# Shaping an antibody around a helical tryptophan

A tryptophan on a helix marks this site on a glycosyltransferase family 2 protein from Holdemania. The starting antibody Fv surrounds it with hydrophobic side chains and lays its CDR-H3 loop along a neighbouring strand. Every structure here is computed, and every verdict on binding comes from prediction rather than measurement.

Target: MKTLVIIPAYNESSNIVNVINNLDNYYNNYDYIVINDCSTDNTESILNVNNIRHITLPVNLGLAGAVQTGYKYAWENGYECAIQFDGDGQHEAIFISTMIKEIEKGADIVQWH

Starting design: VH: QVQLVQSGAEVKKPGSSVKVSCKASGGTFSTSAYSWVRQAPGQGLEWMGWILLYFDDTNYAQKFQGRVIITADESSNTAYMELNSLKSEDTAVYYCAKSPSLLRGAVLLFNPRIMHIWGQGTMVTVSS VL: DIVLTQTPLSLPVSLGDQASISCRSSQSLVNSNGNTYLHWYLQKPGQSPKLLIYKVSNRFSGVPDRFSGSGSGTDFTLKISRVEAEDLGVYFCSQALGGGPITFGAGTKLELK

Structure prediction before any mutation:
């Protein structure tokens, strides 16, 4: 199951690198993308300098709009699962791996119905 | 138990339009993808297009571009296919079909490339 | 558009026979996500099409294990180990690779001799 972790970001210049490093510390069978929601701080520059995969929105859409942008990206790029990850520093990347494993045990949704 | 129930058979004159409905019961309507597929008498299956409700996005086969309009009404859990400028070669059974999807908390599962549940079909006859 | 060529177009059988239906694609059906989007549908007389096998070899819920799908890239096969009366009808292969319309093979009519 090809999975995309969607990381919405608005004015996260001090935190976004730590969020990505935490994800990179675990070997996980998923991709990620940052949705930079028209940040007004150094978030864009930090994403570029660190070669972090991202999309920058031309206007601020808010959390829901950024997440929806990420879901559409997942759809267009052949992902079958998309997970919102807010990166608030209290959630470890290990929780994403556990969630994917639980989904994979029960989630061949073609068989449901 | 998701079920798709389509509107009844229609007889139309050339040059008119038809709008076929497909009502979903059970399951989640708003995160689903719905395709329309037609079958002329004695012929094979022909995909016409789909609607992806969550993204408010439609995609049409080039053959039908400009003649087909696929819409949905979330308040009634109903998808629609409208075909304009009807010709005798548009005589067919029209099917709606649903793809799997599930939104649960922060997780979206989707497989829009698979049509796992089909409606009963709607016969549309175009004759003068 | 991706063309699917089914052979044979008509397959007369006796009950209990093994049946084999071929589907050949004009291009590879392997998506960048690693999935192969080749599906099989059965349309019994007077009924809607029903999903039989998805992504080459996965049987849909309620499909007997006498049905098996195989193949890779451009060449695919549906096999029925012992044909029963309920198996009669028209079999369609279908591709849903993306980037264009969903297409179907012309169908193979499985019928009694």
């Amino acid at each position: 199951m090809k999975t995309l972790v969607i990381i919405p970001a608005y004015n996260e210049s001090s935190n976004i690198v730590n969020v990505i490093n935490n994800l990179d510390n675990y070997y996980n069978n998923y991709d990620y993308i940052v949705i930079n929601d028209c940040s007004t701080d150094n978030t864009e520059s930090i994403l570029n300098v660190n070669n972090i995969r991202h999309i920058t929105l031309p206007v601020n859409l808010g959390l829901a709009g950024a997440v929806q942008t990420g879901y559409k990206y997942a759809w267009e790029n052949g992902y079958e699962c998309a997970i919102q990850f807010d990166g608030d520093g209290q959630h470890e990347a290990i929780f994403i791996s556990t969630m994917i494993k639980e989904i994979e045990k029960g989630a061949d949704i073609v068989q449901w119905h | 138990q998701v079920q798709l129930v389509q509107s009844g058979a229609e007889v139309k004159k050339p040059g008119s339009s038809v709008k076929v409905s497909c009502k979903a019961s059970g399951g989640t309507f708003s995160t689903s993808a719905y395709s329309w597929v037609r079958q002329a008498p004695g012929q094979g299956l022909e995909w016409m297009g789909w609607i992806l409700l969550y993204f408010d996005d439609t995609n049409y086969a080039q053959k039908f571009q400009g003649r087909v309009i696929i819409t949905a009404d979330e308040s009634s859990n109903t998808a629609y296919m409208e075909l304009n400028s009807l010709k005798s070669e548009d005589t067919a059974v029209y099917y709606c079909a649903k793809s799997p999807s599930l939104l649960r908390g922060a997780v979206l599962l989707f497989n829009p490339r698979i049509m796992h549940i089909w409606g009963q079909g709607t016969m549309v006859t175009v004759s003068s | 558009d991706i063309v699917l060529t089914q052979t044979p177009l008509s397959l007369p059988v006796s009950l209990g026979d093994q049946a084999s239906i071929s589907c050949r694609s004009s291009q590879s059906l392997v998506n960048s996500n690693g999935n192969t989007y080749l599906h099989w549908y059965l349309q019994k007389p007077g009924q809607s099409p029903k999903l039989l096998i998805y992504k080459v070899s996965n049987r849909f819920s309620g499909v007997p294990d006498r049905f098996s799908g195989s193949g890779s890239g451009t060449d695919f096969t549906l096999k029925i180990s012992r044909v029963e009366a309920e198996d009669l009808g028209v079999y369609f292969c279908s591709q849903a690779l993306g980037g264009g319309p969903i297409t179907f093979g012309a169908g193979t009519k499985l019928e009694l001799k």

Numbering is sequential along each chain. Antibody residues are marked VH or VL; all others belong to the target.

## VH A106G/P112L

Problem: In CDR-H3, VH A106 rests against Q84 and makes backbone hydrogen bonds to Y71 and Q84, while VH P112 leans on W75. What do glycine and leucine, respectively, do here?

Solution: Predicted affinity is far lower than at the start, and no reliable pose emerges. Losing both a methyl group and a proline ring may leave the loop too flexible.

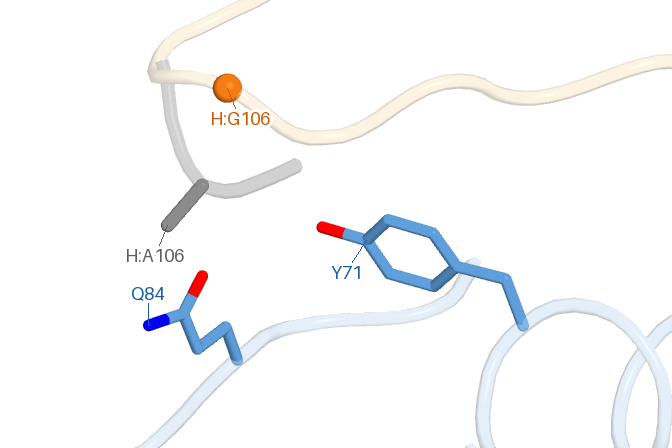
VH A106G is overlaid on the earlier pose near Y71 and Q84, with the old side chain gray, the new one orange and target residues blue. In every panel, a dashed line is a polar contact in that particular model; the text goes by what most predictions agree on, which may be fewer bonds.

## VH N111Y and VL Y54K/S61Y

Problem: VH N111 hydrogen-bonds to E80. The framework residue VL Y54 bonds to D108 and Q111 and touches V110, and the VL S61 backbone bonds to Q111. How does replacing all three fare?

Solution: The design is predicted to bind worse. Its placement is uncertain, so the contacts cannot say why.

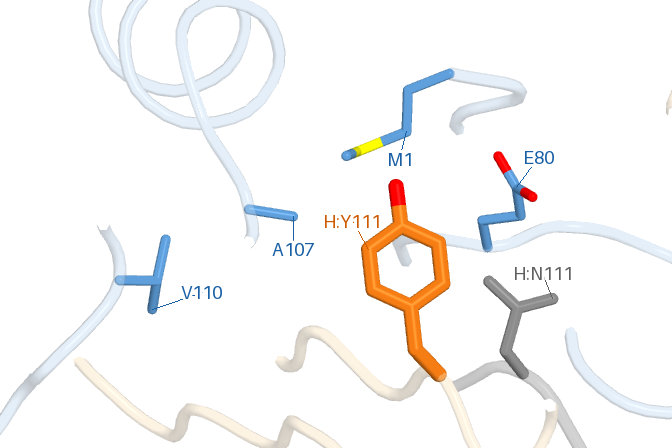
VH N111Y is shown with M1, E80, A107 and V110.

## VH F55Y/L102F

Problem: VH F55 in CDR-H2 nestles among Y71, K72 and W75, and VH L102 in CDR-H3 touches target I109. What follows from adding a hydroxyl to one and making the other aromatic?

Solution: The pair is expected to reduce affinity sharply. Crowding is possible, but there is no dependable structure to check.

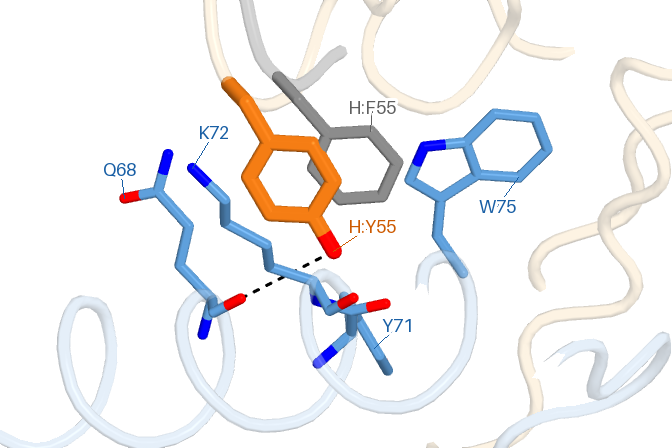
VH F55Y appears beside Q68, Y71, K72 and W75.

## VH L108Y/L109I

Problem: Along the strand, VH L108 pairs its backbone with A82 and touches Y71, while VH L109 contacts target C81, I103 and I109. How do tyrosine and isoleucine compare?

Solution: This design comes out ahead in the prediction and becomes the running best. VH Y108 keeps the same partners, while VH I109 touches I103 and V110, and several other V110 contacts disappear. An aromatic ring may suit Y71, though neither replacement is tested alone.

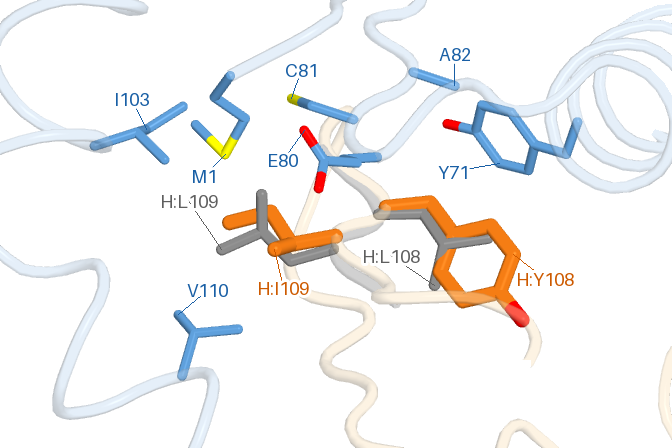
VH L108Y/L109I is shown with Y71, C81, A82, I103 and V110.

## VH D57F and VL Y54V

Problem: VH D57 in CDR-H2 hydrogen-bonds to W75 but lies near the like-charged E76. VL Y54 touches and bonds to Q111. What if both become nonpolar?

Solution: The design is predicted to bind much worse. The pose shifts: VH F57 meets K72, VL V54 has no lasting contact, and VH Y54 leaves Q68 and Y71. The lost interactions probably outweigh any relief of charge repulsion.

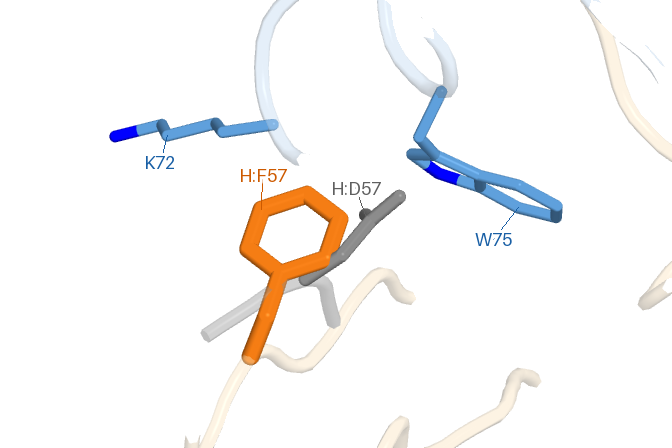
VH D57F is shown near K72 and W75, with the old binder overlaid on the new pose.

## VH L102M and VL Y37R

Problem: VH L102 now has no steady partner, and VL Y37 in CDR-L1 only grazes G78. What do methionine and arginine bring?

Solution: Predicted affinity is much lower. VH M102 brushes W112 and VL R37 bonds to the G78 backbone, contacts that do not explain the drop.

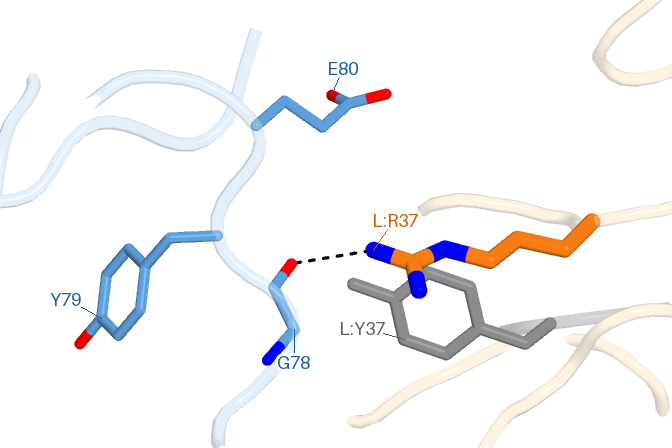
VL Y37R appears with G78, Y79 and E80.

## VH P112R

Problem: VH P112 sits against W75. What happens when its compact ring gives way to a long, charged arginine?

Solution: The replacement is expected to enhance affinity and joins the running best. VH R112 still lies against W75 and adds a hydrogen bond to its backbone, while other CDR-H3 residues gain contacts with target I109, V110 and W112. Arginine probably helps by combining a hydrocarbon stem for packing with a tip that donates hydrogen bonds.

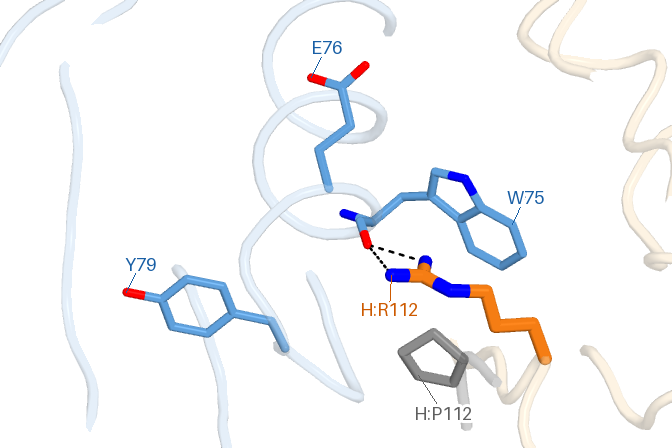
VH P112R is shown with W75, E76 and Y79.

## VH F55M/Y108S

Problem: VH F55 contacts Q68, Y71, K72 and W75, and VH Y108 touches Y71 while pairing with A82. What is the effect of removing both rings?

Solution: The design falls far behind in the prediction, without a trustworthy pose. Methionine and serine may cover the surface around Y71 too poorly.

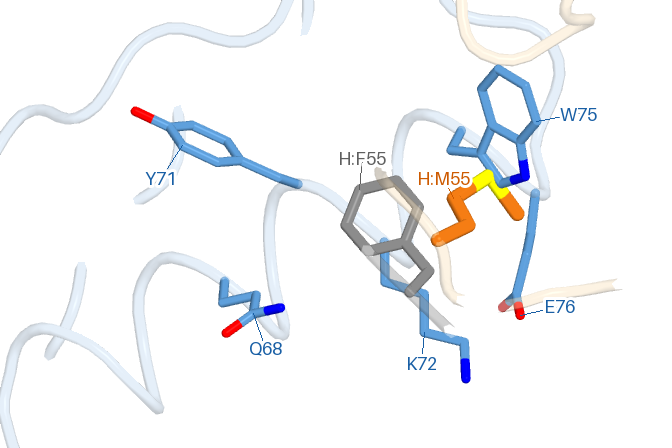
VH F55M is overlaid on the earlier pose beside Q68, Y71, K72 and W75.

## VH Y54T/L103I/Y108F

Problem: VH Y54 lies against Q68 and Y71, with a backbone bond to Q68. VH L103 grazes Y71, and VH Y108 contacts Y71 and A82. How does reshaping this cluster turn out?

Solution: It is predicted to be strongly deleterious, and the binding geometry is unresolved. Losing the VH Y54 ring is one plausible cause.

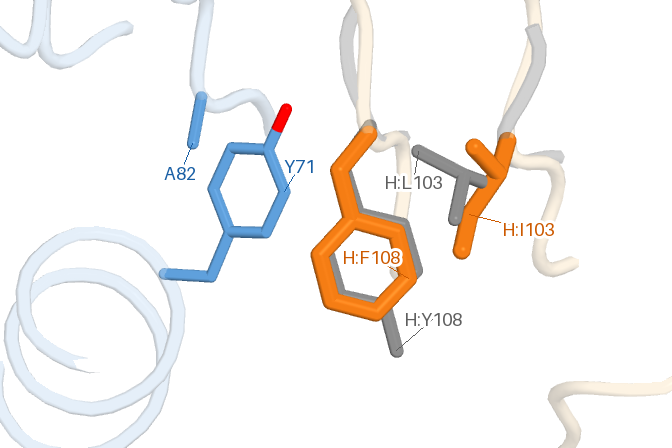
VH L103I/Y108F appears with Y71 and A82.

## VH I109L and VL N35Y

Problem: VH I109 now touches target C81, I103 and I109, and VL N35 in CDR-L1 hydrogen-bonds to E80. What comes of restoring leucine and introducing tyrosine?

Solution: Predicted affinity is higher, and both replacements carry forward. VH L109 keeps the same partners, while VL Y35 lies against M1 and bonds to its backbone. This reach to the target's N-terminus may help, as may leucine's shape.

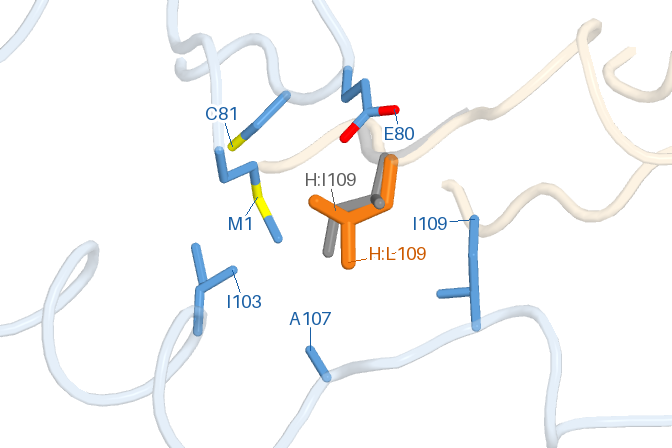
VH I109L is shown with target C81, I103 and I109.

## VH P100K/Y108F and VL G99L

Problem: VH P100 rests on target I109 and V110, VH Y108 contacts Y71 and A82, and VL G99 in CDR-L3 has no stable contact. How do lysine, phenylalanine and leucine fare?

Solution: The design is predicted to bind far better and becomes the running best. VL L99 reaches W75 and E76, VH F108 keeps its partners, and VH K100 only skims target I109 and W112. VH R112 gains contacts with G78, Y79 and E80, while VH D57 loses its bond to W75. Filling space beside W75 is a likely contributor, but the replacements' effects cannot be separated.

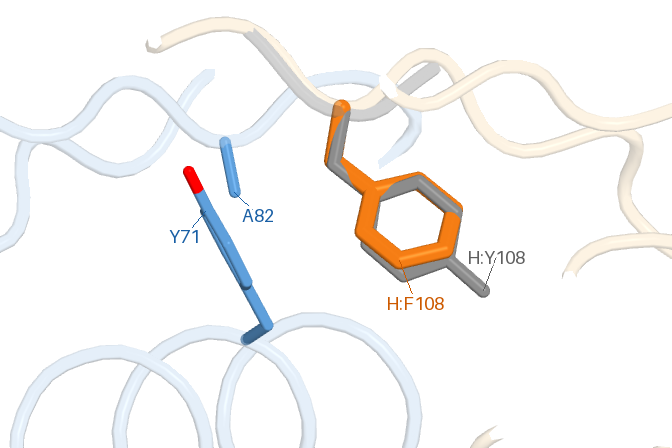
VH Y108F appears beside Y71 and A82.

## VH A106K/R112L and VL L99I

Problem: VH A106 bonds to Y71 and Q84, VH R112 bonds to the W75 and Y79 backbones, and VL L99 covers W75 and E76. What does replacing them together do?

Solution: It is expected to reduce affinity greatly. VH K106 adds a salt bridge to D86, but VH L112 has no steady contact and VL I99 scarcely reaches W75. The losses around the tryptophan probably outweigh the new charge pair.

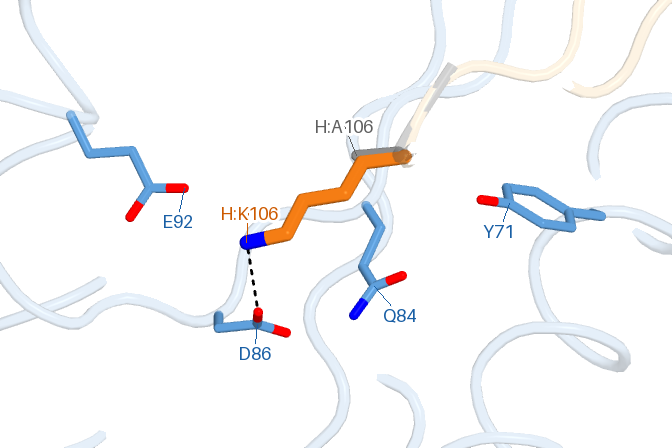
VH A106K is shown with Y71, Q84, D86 and E92.

## VH L52K/N111T and VL F60Y

Problem: VH L52 presses on W75, VH N111 grazes target W75, I109 and V110, and VL F60 in CDR-L2 contacts V110 and Q111. How do lysine, threonine and tyrosine compare?

Solution: They come out far behind in the prediction. VH K52 still meets W75, VH T111 contacts target I109 and V110, and VL Y60 retains only V110. VH H116 loses its bond to the V110 backbone. Placing a charge in the hydrophobic cluster around W75 may be costly.

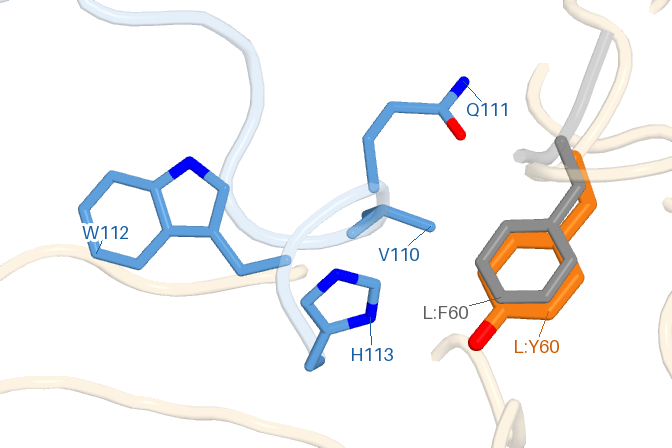
VL F60Y appears with V110, Q111, W112 and H113.

## VH F55Y and VL Y54S/L99H

Problem: VH F55 touches Y71, K72 and W75; VL Y54 engages D108, V110 and Q111; and VL L99 meets W75 and E76. What if each becomes more polar?

Solution: Predicted affinity is far lower, with no convincing pose. Hydrophobic packing may suffer on both patches.

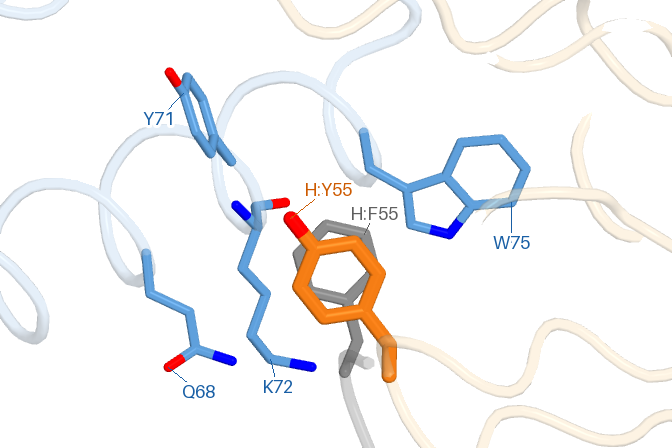
VH F55Y is shown among Q68, Y71, K72 and W75.

## VH L109Y and VL L99V

Problem: VH L109 rests on C81, and VL L99 on W75 and E76. What results from enlarging the first and shortening the second?

Solution: The pair is predicted to be highly deleterious. VH Y109 contacts M1 and E80 instead of C81, VL V99 loses W75, and VH R112 loses G78 and Y79. Tyrosine may be too bulky for its niche, and valine too short.

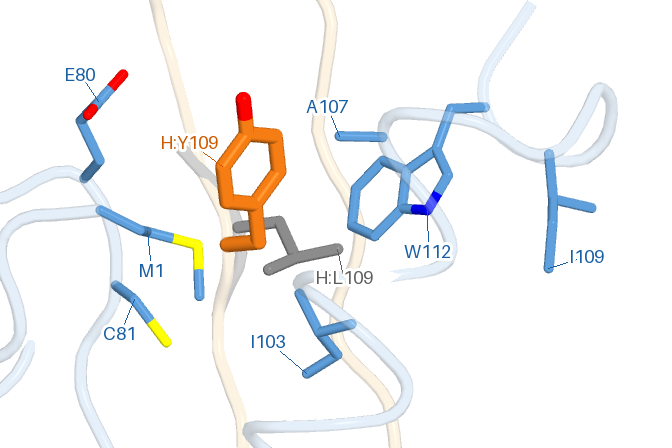
VH L109Y appears with M1, E80, C81 and I103.

## VL Y54H/R59N

Problem: VL Y54 bonds to D108 and Q111 and lies against V110, while the VL R59 backbone bonds to Q111. How do histidine and asparagine perform?

Solution: The design is predicted to bind much worse. VL H54 only brushes D108, VL N59 has no lasting partner, and other contacts with V110 and Q111 disappear. Histidine probably lacks tyrosine's reach.

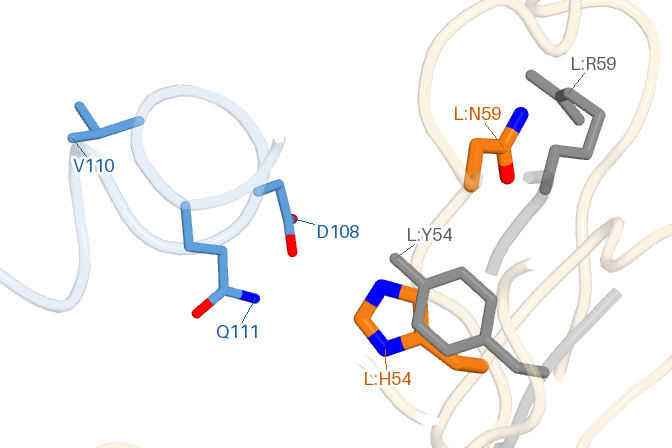
VL Y54H/R59N is shown with D108, V110 and Q111.

## What this target wants

The best design overall carries VH P100K/L108F/P112R and VL N35Y/G99L. Its predicted affinity is far higher than the starting design's, and its interface is modelled with confidence.

Final design: VH: QVQLVQSGAEVKKPGSSVKVSCKASGGTFSTSAYSWVRQAPGQGLEWMGWILLYFDDTNYAQKFQGRVIITADESSNTAYMELNSLKSEDTAVYYCAKSKSLLRGAVFLFNRRIMHIWGQGTMVTVSS VL: DIVLTQTPLSLPVSLGDQASISCRSSQSLVNSNGYTYLHWYLQKPGQSPKLLIYKVSNRFSGVPDRFSGSGSGTDFTLKISRVEAEDLGVYFCSQALGLGPITFGAGTKLELK

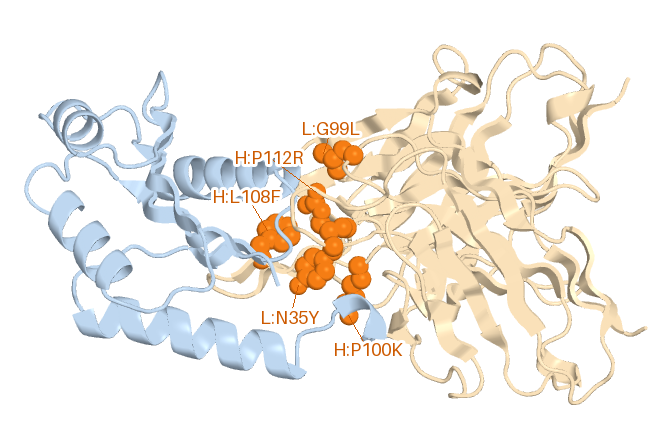
The final complex shows the target in pale blue and the binder in pale orange, with side chains that differ from the start as orange spheres.

The predictions favor enclosing W75 with the hydrophobic side chains of VH W50, L52, F55 and F110, together with VL L99. Beside them they favor VH R112, which packs and bonds to the target backbone, and is the only replacement tested alone.

Along the strand, the favored design pairs the backbones of VH A106, F108 and F110 with target Q84, A82 and E80. It sets the rings of VH Y54 and VH F108 against Y71 and an aliphatic VH L109 against C81. VL Y35 reaches M1, VL K55 balances the charge of E80, and VL Y54 spans D108, V110 and Q111.

The predictions disfavor designs that remove rings near Y71, replace VL Y54 or VH F55, put a charge at VH position 52 or a bulky ring at VH position 109, or swap VL L99 for isoleucine, valine or histidine. Each of these cautions rests on combined replacements, so the blame on any one position remains an inference.